An arginine projects from a helix of the target, a bacterial FMN-binding protein, one turn from a glutamate and amid loops bearing prolines and basic side chains. A 63-residue helical minibinder is modelled against this site. All structures and outcomes described here are computed, and none has been measured.

Target sequence: MISRRRFLGGAAGAWLVLGPAGLAAQEGVFLKPEEAPRHLFPEATSVTERTEVATPVMQHKIRDLLGRPPSLWEPAYRIFTVTCDQAVTGYVVVVEEIGKHRPITFAVGITPAGAVHDLAVLAYREAYGGEVRERRFLKQYARKTLADPLVPYRDVRNISGATLSVEATGRAARKAIAVLKVAGTLA

Starting binder sequence: MDAKLERILTIMEHILDRIEEYKEIYKESTDGDQRERIRDIIEELKEDFREYLEEYREELREQ

Structure prediction before any mutation:
């Protein structure tokens, strides 16, 4: 049993109760990957899924498109194709990037033109920085592309005390686009 | 090379790239509070790098 990492069960501590985003409240699995496509594309009439194995060749091509090394390599990418009334309206990719010390799991919705449509945090594993889940923060990524660096202190609004998680969000958005391009999904 | 060693090397390369990025942002910044936060981030990243380097060395000794 991991006693040093034990959190107070039931959030009984006064400091856990008083914090608007207390330590235990920021961690969790918030949305399953199979739920993400309809969450990000509410008008979806059909969703299909495939898995792309992340081969070394694919990883090299993704790295080249990003221009920077990601924090981790997924062994495979789950890719959803979203259709509304017989037309493909977008794709969803599940990607991870390390914020401060742990991976953050994202689902990133991308248009056929290769721009971010919407995104969500599927899982968060840190005590702090979970504000990146908030809709008012995430909406700034709409219409961003690989041409955008998506870096705090440069081109995205930061959240004080969550800078590393904000950075990871931009990296995840860019990685998702790169995955789709390398997989041949985007024209 | 085993998957754990490759993962550690991936993280270490990423950390070095982040340090260089924040150094560039620091050079461009004229906001004292921002500069202080960036210095703190860089120092944290350097400590993380040292920890991963030690983990890498430990994993090699177990090989």
């Amino acid at each position: 049993m991991i006693s040093r990492r034990r959190f107070l069960g039931g959030a009984a501590g006064a400091w856990l109760v008083l914090g608007p985003a207390g330590l235990a409240a920021q961690e969790g699995v918030f949305l399953k990957p199979e739920e993400a496509p309809r969450h990000l594309f509410p008008e979806a009439t059909s969703v299909t899924e495939r898995t792309e194995v992340a081969t070394p060749v694919m990883q090299h091509k993704i790295r080249d498109l990003l221009g920077r090394p990601p924090s981790l390599w997924e062994p495979a990418y789950r890719i959803f194709t979203v259709t509304c009334d017989q037309a493909v309206t977008g794709y969803v990719v599940v990607v991870e990037e390390i914020g401060k010390h742990r991976p953050i799991t994202f689902a990133v919705g991308i248009t056929p033109a290769g721009a971010v449509h919407d995104l969500a945090v599927l899982a968060y594993r840190e005590a702090y920085g979970g504000e990146v889940r908030e809709r008012r923060f995430l909406k700034q990524y709409a219409r961003k592309t690989l041409a955008d660096p998506l870096v705090p202190y440069r081109d995205v609004r930061n959240i004080s005390g969550a800078t590393l998680s904000v950075e990871a969000t931009g990296r995840a958005a860019r990685k998702a686009i790169a995955v789709l391009k390398v997989a041949g999904t985007l024209a | 090379m085993d998957a754990k060693l490759e993962r550690i090397l991936t993280i270490m390369e990423h950390i070095l790239d982040r340090i260089e990025e924040y150094k560039e942002i620091y050079k461009e910044s004229t906001d004292g509070d921002q500069r202080e936060r960036i210095r703190d981030i860089i120092e944290e990243l350097k400590e993380d790098f040292r920890e991963y380097l030690e983990e890498y060395r430990e994993e090699l000794r177990e090989q």

Below, residues numbered 68 or higher are the target's, including that arginine, Arg171, and its neighbour Glu167; lower numbers are the binder's. The binder's first helix runs from the Pro69 loop to Tyr153, and its second passes Thr163 and Lys100. Each round modifies the best design so far, called the baseline.

Round 1 puts tyrosine in place of His14 and glutamate in place of Gln34, and predicted binding comes out far weaker than for the baseline. His14, on the first helix, hydrogen-bonds to the Pro69 backbone and rests against Pro70, Ser71 and Arg171. The longer tyrosine meets Arg68 and bonds to Arg171 in a shifted pose that takes Glu13 and Asp17 off Pro69. Position 34, on the second helix, still touches Tyr153.

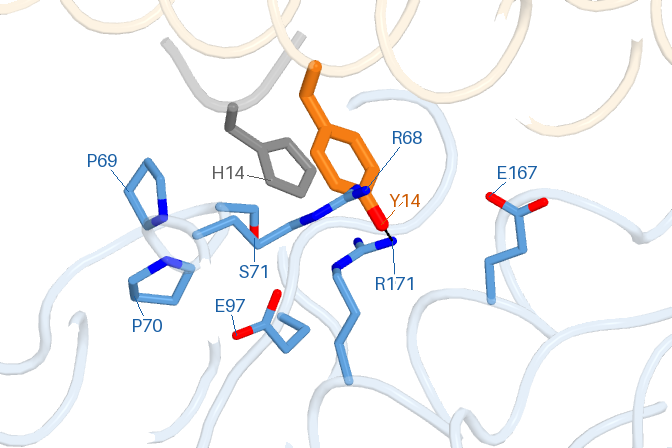
Tyrosine (orange) in place of His14 (gray), with target residues in blue, including Arg68, Pro69 and Arg171. The close-ups each come from a single predicted structure, whose polar contacts are dashed; a bond that most other predictions lack is treated as absent in the text.

Round 2 tests tyrosine in place of His14 alone, and versus the baseline this variant is predicted to be the weaker binder. The ring keeps histidine's packing partners but bonds to the backbone of Ile98 instead of Pro69, apparently a poor trade here. The milder loss suggests that Glu34 added to the previous one.

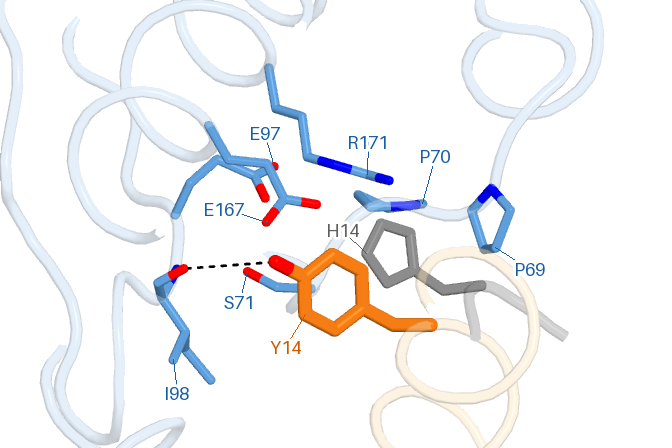
Tyrosine in place of His14, near the target's Pro69, Pro70, Ser71, Ile98 and Arg171.

In round 3, a variant with tyrosine in place of His14 and aspartate in place of Glu51 performs far worse than the baseline in the predictions. The pose moves, Tyr14 leaves the proline loop to bond with Glu167 and Arg171, and Asp17 loses its packing against Arg68 and Pro69. Neither acid at position 51, on the second helix, contacts the target steadily, so why shortening it matters is unclear.

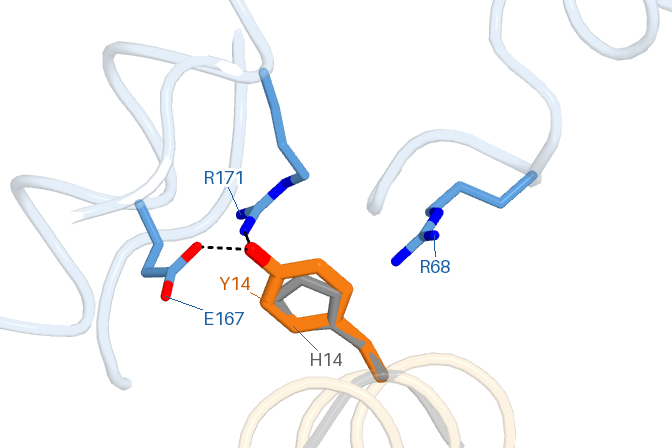
Tyrosine in place of His14, with the old binder overlaid on the new pose beside the target's Arg68, Glu167 and Arg171.

With aspartate in place of Glu21 and asparagine in place of Leu45, computed binding in round 4 comes out far weaker than for the baseline. Glu21, on the first helix, lies against Arg68 and forms a salt bridge with Arg154, while Leu45, on the second, has no steady target partner. The variant cannot be placed reliably, so its contacts offer no explanation.

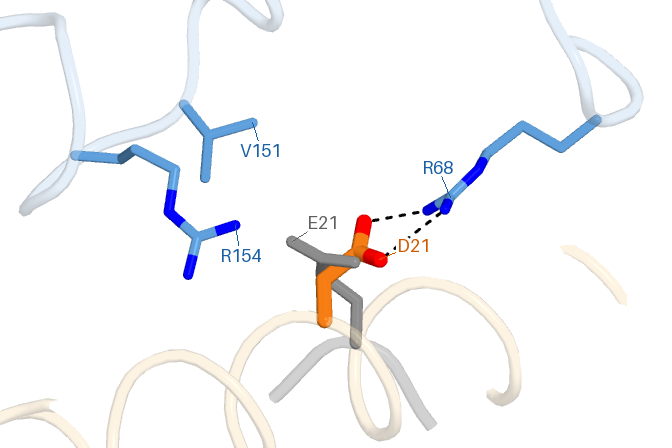
Aspartate in place of Glu21, with the target's Arg68, Val151 and Arg154.

Round 5 brings glutamate in place of Gln34 and leucine in place of Glu44, and versus the baseline this is expected to be a much weaker binder. Gln34 touches Tyr153 in the baseline, and Glu44 makes a salt bridge with Lys100 that leucine cannot form. That loss may contribute, but the variant's position is uncertain and the changes are not separated.

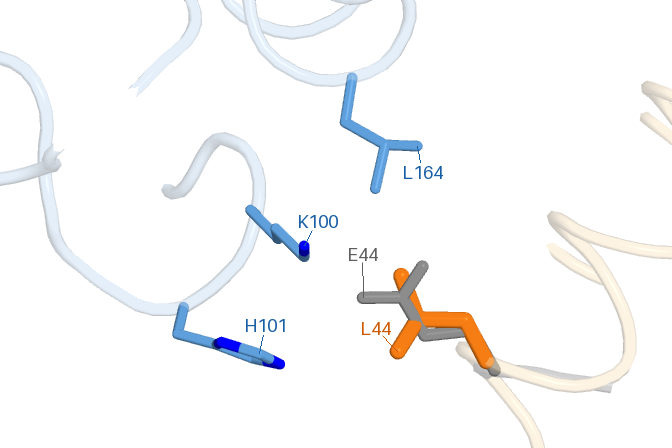
Leucine in place of Glu44, laid onto the earlier pose beside the target's Lys100, His101 and Leu164.

In round 6, a variant with tyrosine in place of Arg18 and aspartate in place of Glu21 is predicted to perform on par with the baseline. Arg18, on the first helix, pairs with Glu167 but sits near the like charge of Arg171. Tyrosine gives up the salt bridge, stays against Glu167 and hydrogen-bonds to Arg171. As the pose shifts, Asp21 pairs with Arg68, and Arg154 loses its bridges to positions 21 and 28. Gains and losses may cancel, and the starting design remains the baseline.

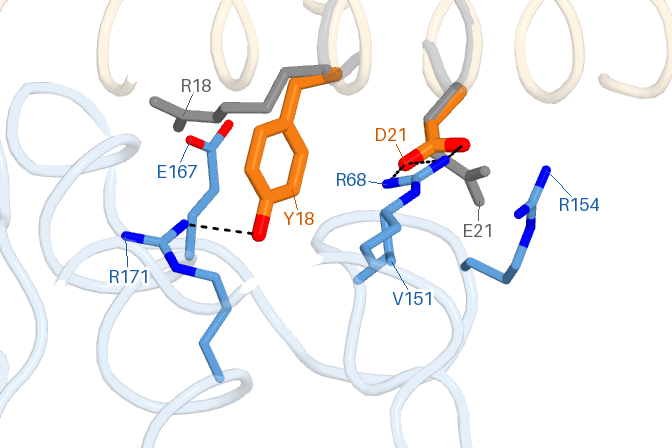
Tyrosine in place of Arg18 and aspartate in place of Glu21, with the old binder overlaid on the new pose near the target's Arg68, Arg154, Glu167 and Arg171.

With glutamate in place of His14 and methionine in place of Gln34, modelled binding in round 7 comes out far weaker than for the baseline. An acid might seem suited to nearby Arg171, but it removes the ring that lies on Pro70 and Ser71. No dependable arrangement emerges, leaving the cause open.

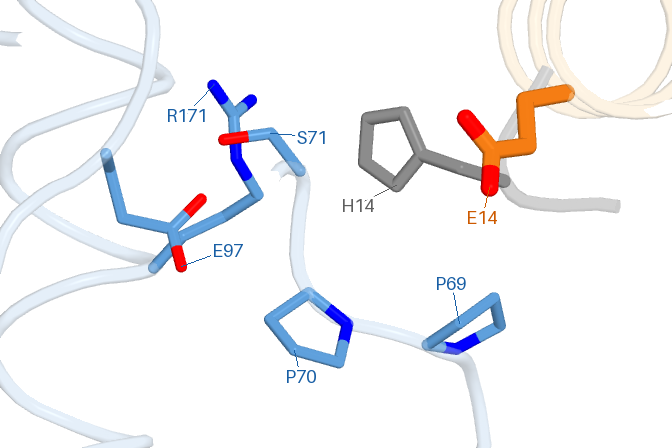
Glutamate in place of His14, with the target's Pro69, Pro70, Ser71 and Arg171.

Round 8 combines tyrosine in place of His14 with asparagine in place of Leu45, and versus the baseline this is predicted to be the stronger binder. Tyr14 sits as in round 2, and Asn45 only grazes Leu164. Elsewhere, Asp17 gains a salt bridge to Arg171, while Arg18 escapes that arginine's charge and reaches Leu164 and the Gly99 backbone. Comparison with round 2 credits Asn45 in this setting, perhaps through an indirect rearrangement, although round 4 shows that it does not help in every combination. Both changes are carried forward.

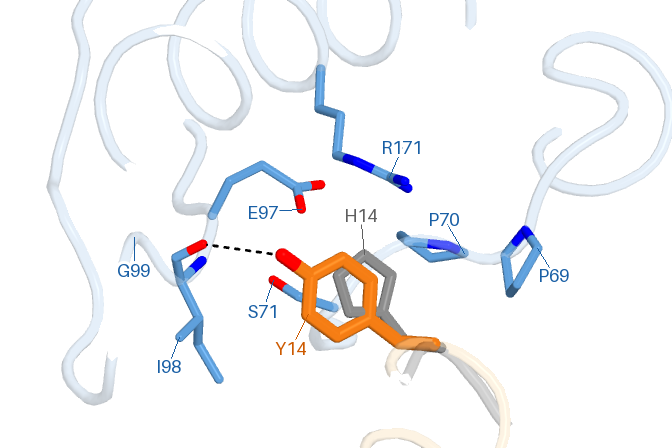
Tyrosine in place of His14, among the target's Pro70, Ser71, Ile98, Gly99 and Arg171.

In round 9, a variant with phenylalanine in place of Arg18 and alanine in place of Ile38 is computed to perform far worse than the baseline. Phe18 lies against Val151, Pro152 and Glu167 but cannot replace arginine's salt bridge or backbone hydrogen bond. On the second helix, alanine loses isoleucine's contact with Tyr153, and the pose shifts. Either loss could be responsible.

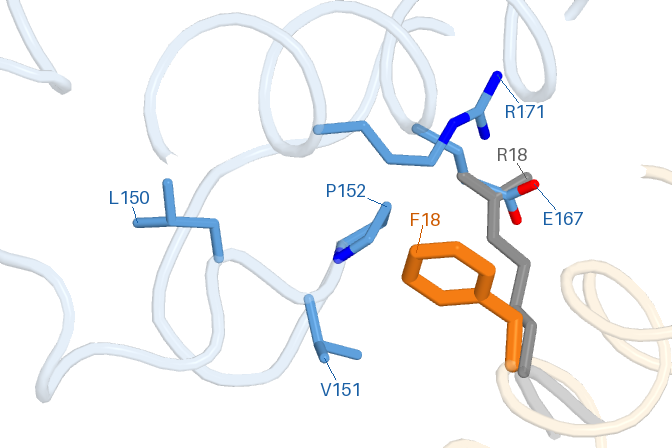
Phenylalanine in place of Arg18, with the old binder overlaid on the new pose near the target's Val151, Pro152 and Glu167.

With alanine in place of Ile41 and asparagine in place of Asp48, predicted binding in round 10 comes out stronger than for the baseline. Both sit on the second helix. Asp48 only brushes His101, whereas Asn48 hydrogen-bonds to the Lys100 backbone and rests on Leu164. Ala41 largely gives up isoleucine's contact with Thr163, and the binder resettles. A neutral amide plausibly suits this partly nonpolar spot, and alanine may make room, but neither is tested alone. Both join the baseline.

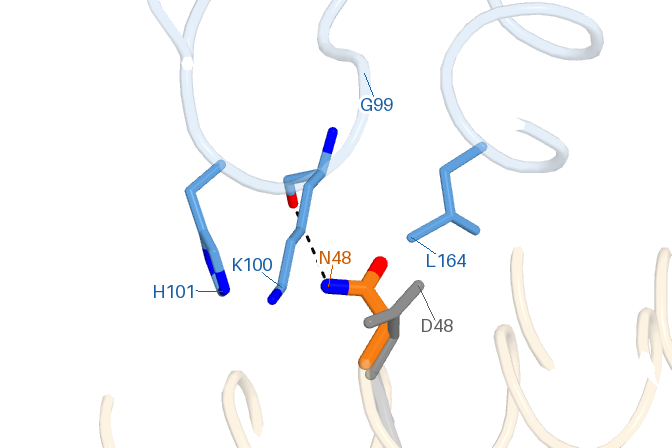
Asparagine in place of Asp48, with the old binder overlaid on the new pose beside the target's Lys100, His101 and Leu164.

Round 11 puts leucine in place of Tyr22 and serine in place of Asn48, and versus the baseline this is expected to be a far weaker binder. Tyr22, on the first helix, fits against Pro152 and Tyr153 and hydrogen-bonds to Glu167, whereas leucine scarcely reaches them. Serine retains the Lys100 backbone bond but loses Leu164. The smaller side chains probably leave the interface underfilled.

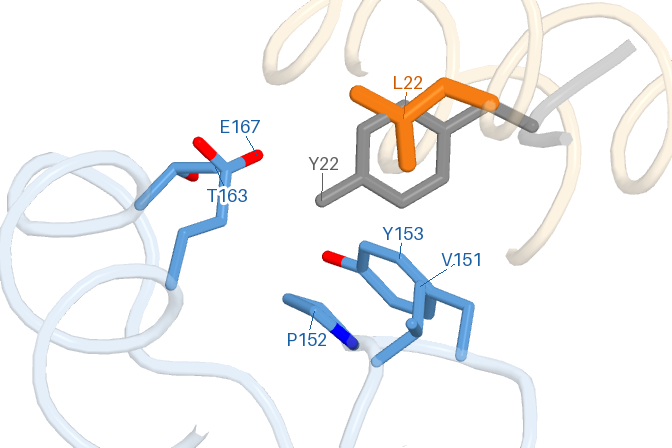
Leucine in place of Tyr22, with the target's Pro152, Tyr153 and Glu167.

In round 12, a variant with glutamate in place of both Asn48 and Tyr52 performs far worse than the baseline in the predictions. Both original residues hydrogen-bond to the Lys100 backbone, and Tyr52 also leans on His101. Glu48 keeps Leu164 and bonds to His101, but Glu52 hardly meets the loop, and the backbone bonds disappear. Negative charge near this lysine seems a poor substitute for them.

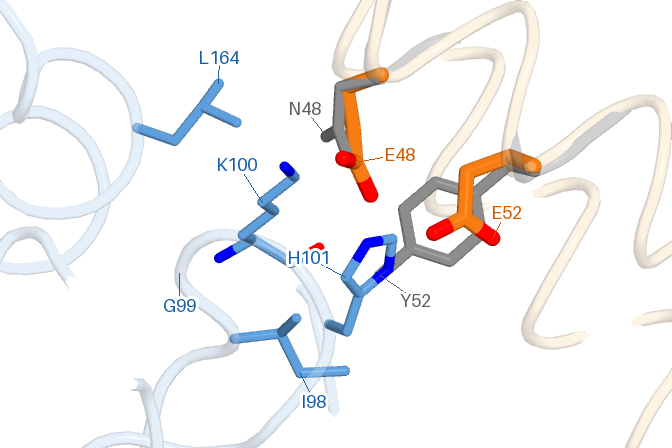
Glutamate in place of Asn48 and Tyr52, near the target's Lys100, His101 and Leu164.

With glutamine in place of Arg7 and alanine in place of Glu28, computed binding in round 13 comes out about equal to the baseline. The changes lie toward opposite ends of the first helix. Either residue at position 7 merely skims Ser71, Leu72 and Ile98. Alanine removes a salt bridge to Arg154, which appears dispensable here, perhaps because Glu21 also engages that arginine. Neither change is kept.

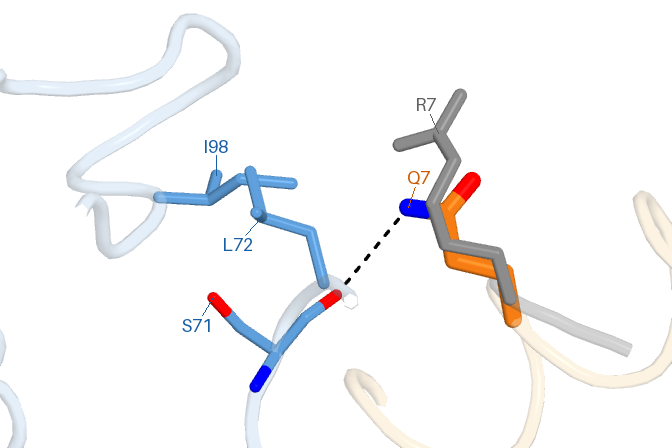
Glutamine in place of Arg7, with the target's Ser71, Leu72 and Ile98.

Round 14 puts aspartate in place of Thr30, and versus the baseline this is predicted to be about as good a binder. The position lies in the loop between the binder's helices, where neither side chain holds a contact with the target. The baseline stands.

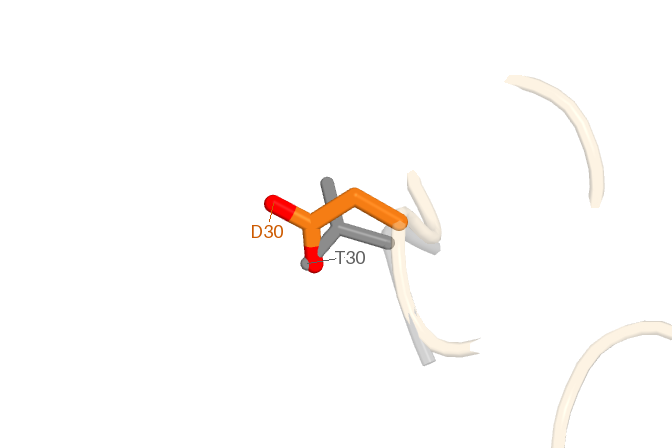
Aspartate in place of Thr30, with no target residue near enough to draw.

In round 15, a variant with tryptophan in place of Ala41 and phenylalanine in place of Asn48 is modelled to perform far worse than the baseline. Tryptophan reaches well beyond alanine, covering Thr163 and Leu164 and bonding to Glu167. Phe48 keeps Leu164 but forfeits the Lys100 backbone bond, and the first helix loses packing at Pro69, Arg68 and Arg154. The added bulk may disturb how both helices sit.

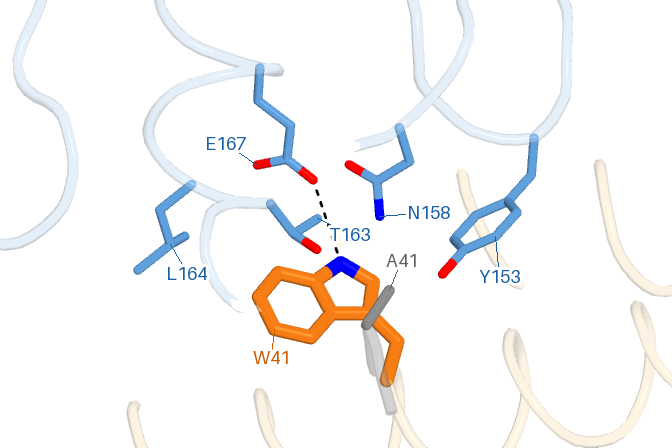
Tryptophan in place of Ala41, near the target's Thr163, Leu164 and Glu167.

With tyrosine in place of Arg18, predicted binding in round 16 comes out stronger than for the baseline. In this baseline, Arg18 simply rests against Glu167, without its earlier salt bridge. Tyrosine keeps that contact and hydrogen-bonds to Arg171, while Asn48 gains a bond to His101 and Tyr22 reaches Thr163. A neutral ring with a hydroxyl probably suits the adjacent opposite charges. The tie in round 6 involves a different background, in which tyrosine displaces a salt bridge and comes with Asp21. The change is kept.

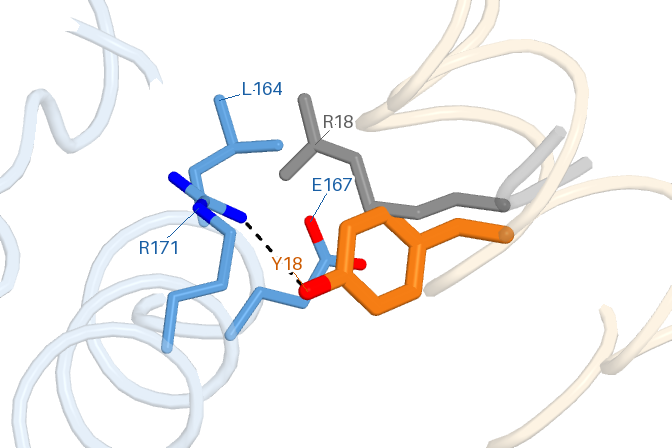
Tyrosine in place of Arg18, with the target's Leu164, Glu167 and Arg171.

This design is the best overall, carrying Tyr14, Tyr18, Ala41, Asn45 and Asn48. It is predicted to bind far better than the start, through a confidently modelled interface.

Final binder sequence: MDAKLERILTIMEYILDYIEEYKEIYKESTDGDQRERIRDAIEENKENFREYLEEYREELREQ

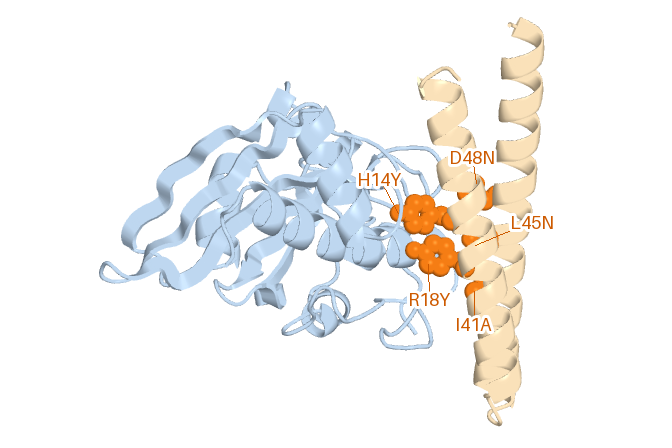
The whole final complex, with the target pale blue, the binder pale orange and side chains that differ from the start as orange spheres.

On the binder's first helix, the predictions favor aromatic side chains that also hydrogen-bond: Tyr18 to Arg171, Tyr22 to Glu167, and Tyr14 to the Pro69 backbone, although Tyr14 is favored only alongside Asn45. Acids at positions 17 and 21 meet Arg68 and Arg154, and isoleucines at 25 and 38 cover Tyr153. On the second helix, the favored design has a small residue at 41 among polar ones, with Glu44 bonding to Thr163, Asn45 to Glu167, Glu51 to Lys100 and His101, and Asn48 and Tyr52 to the Lys100 backbone. Positions 7, 28 and 30 tolerate the changes tried.

Mostly on the evidence of paired changes, the predictions disfavor bulky rings at 41 and 48, acids at 14, 34, 48 and 52, smaller side chains at 22, 38 and 51, and purely nonpolar ones at 18 and 44. Despite the site's positive charge, they favor close packing with well-placed hydrogen bonds over simply adding acids.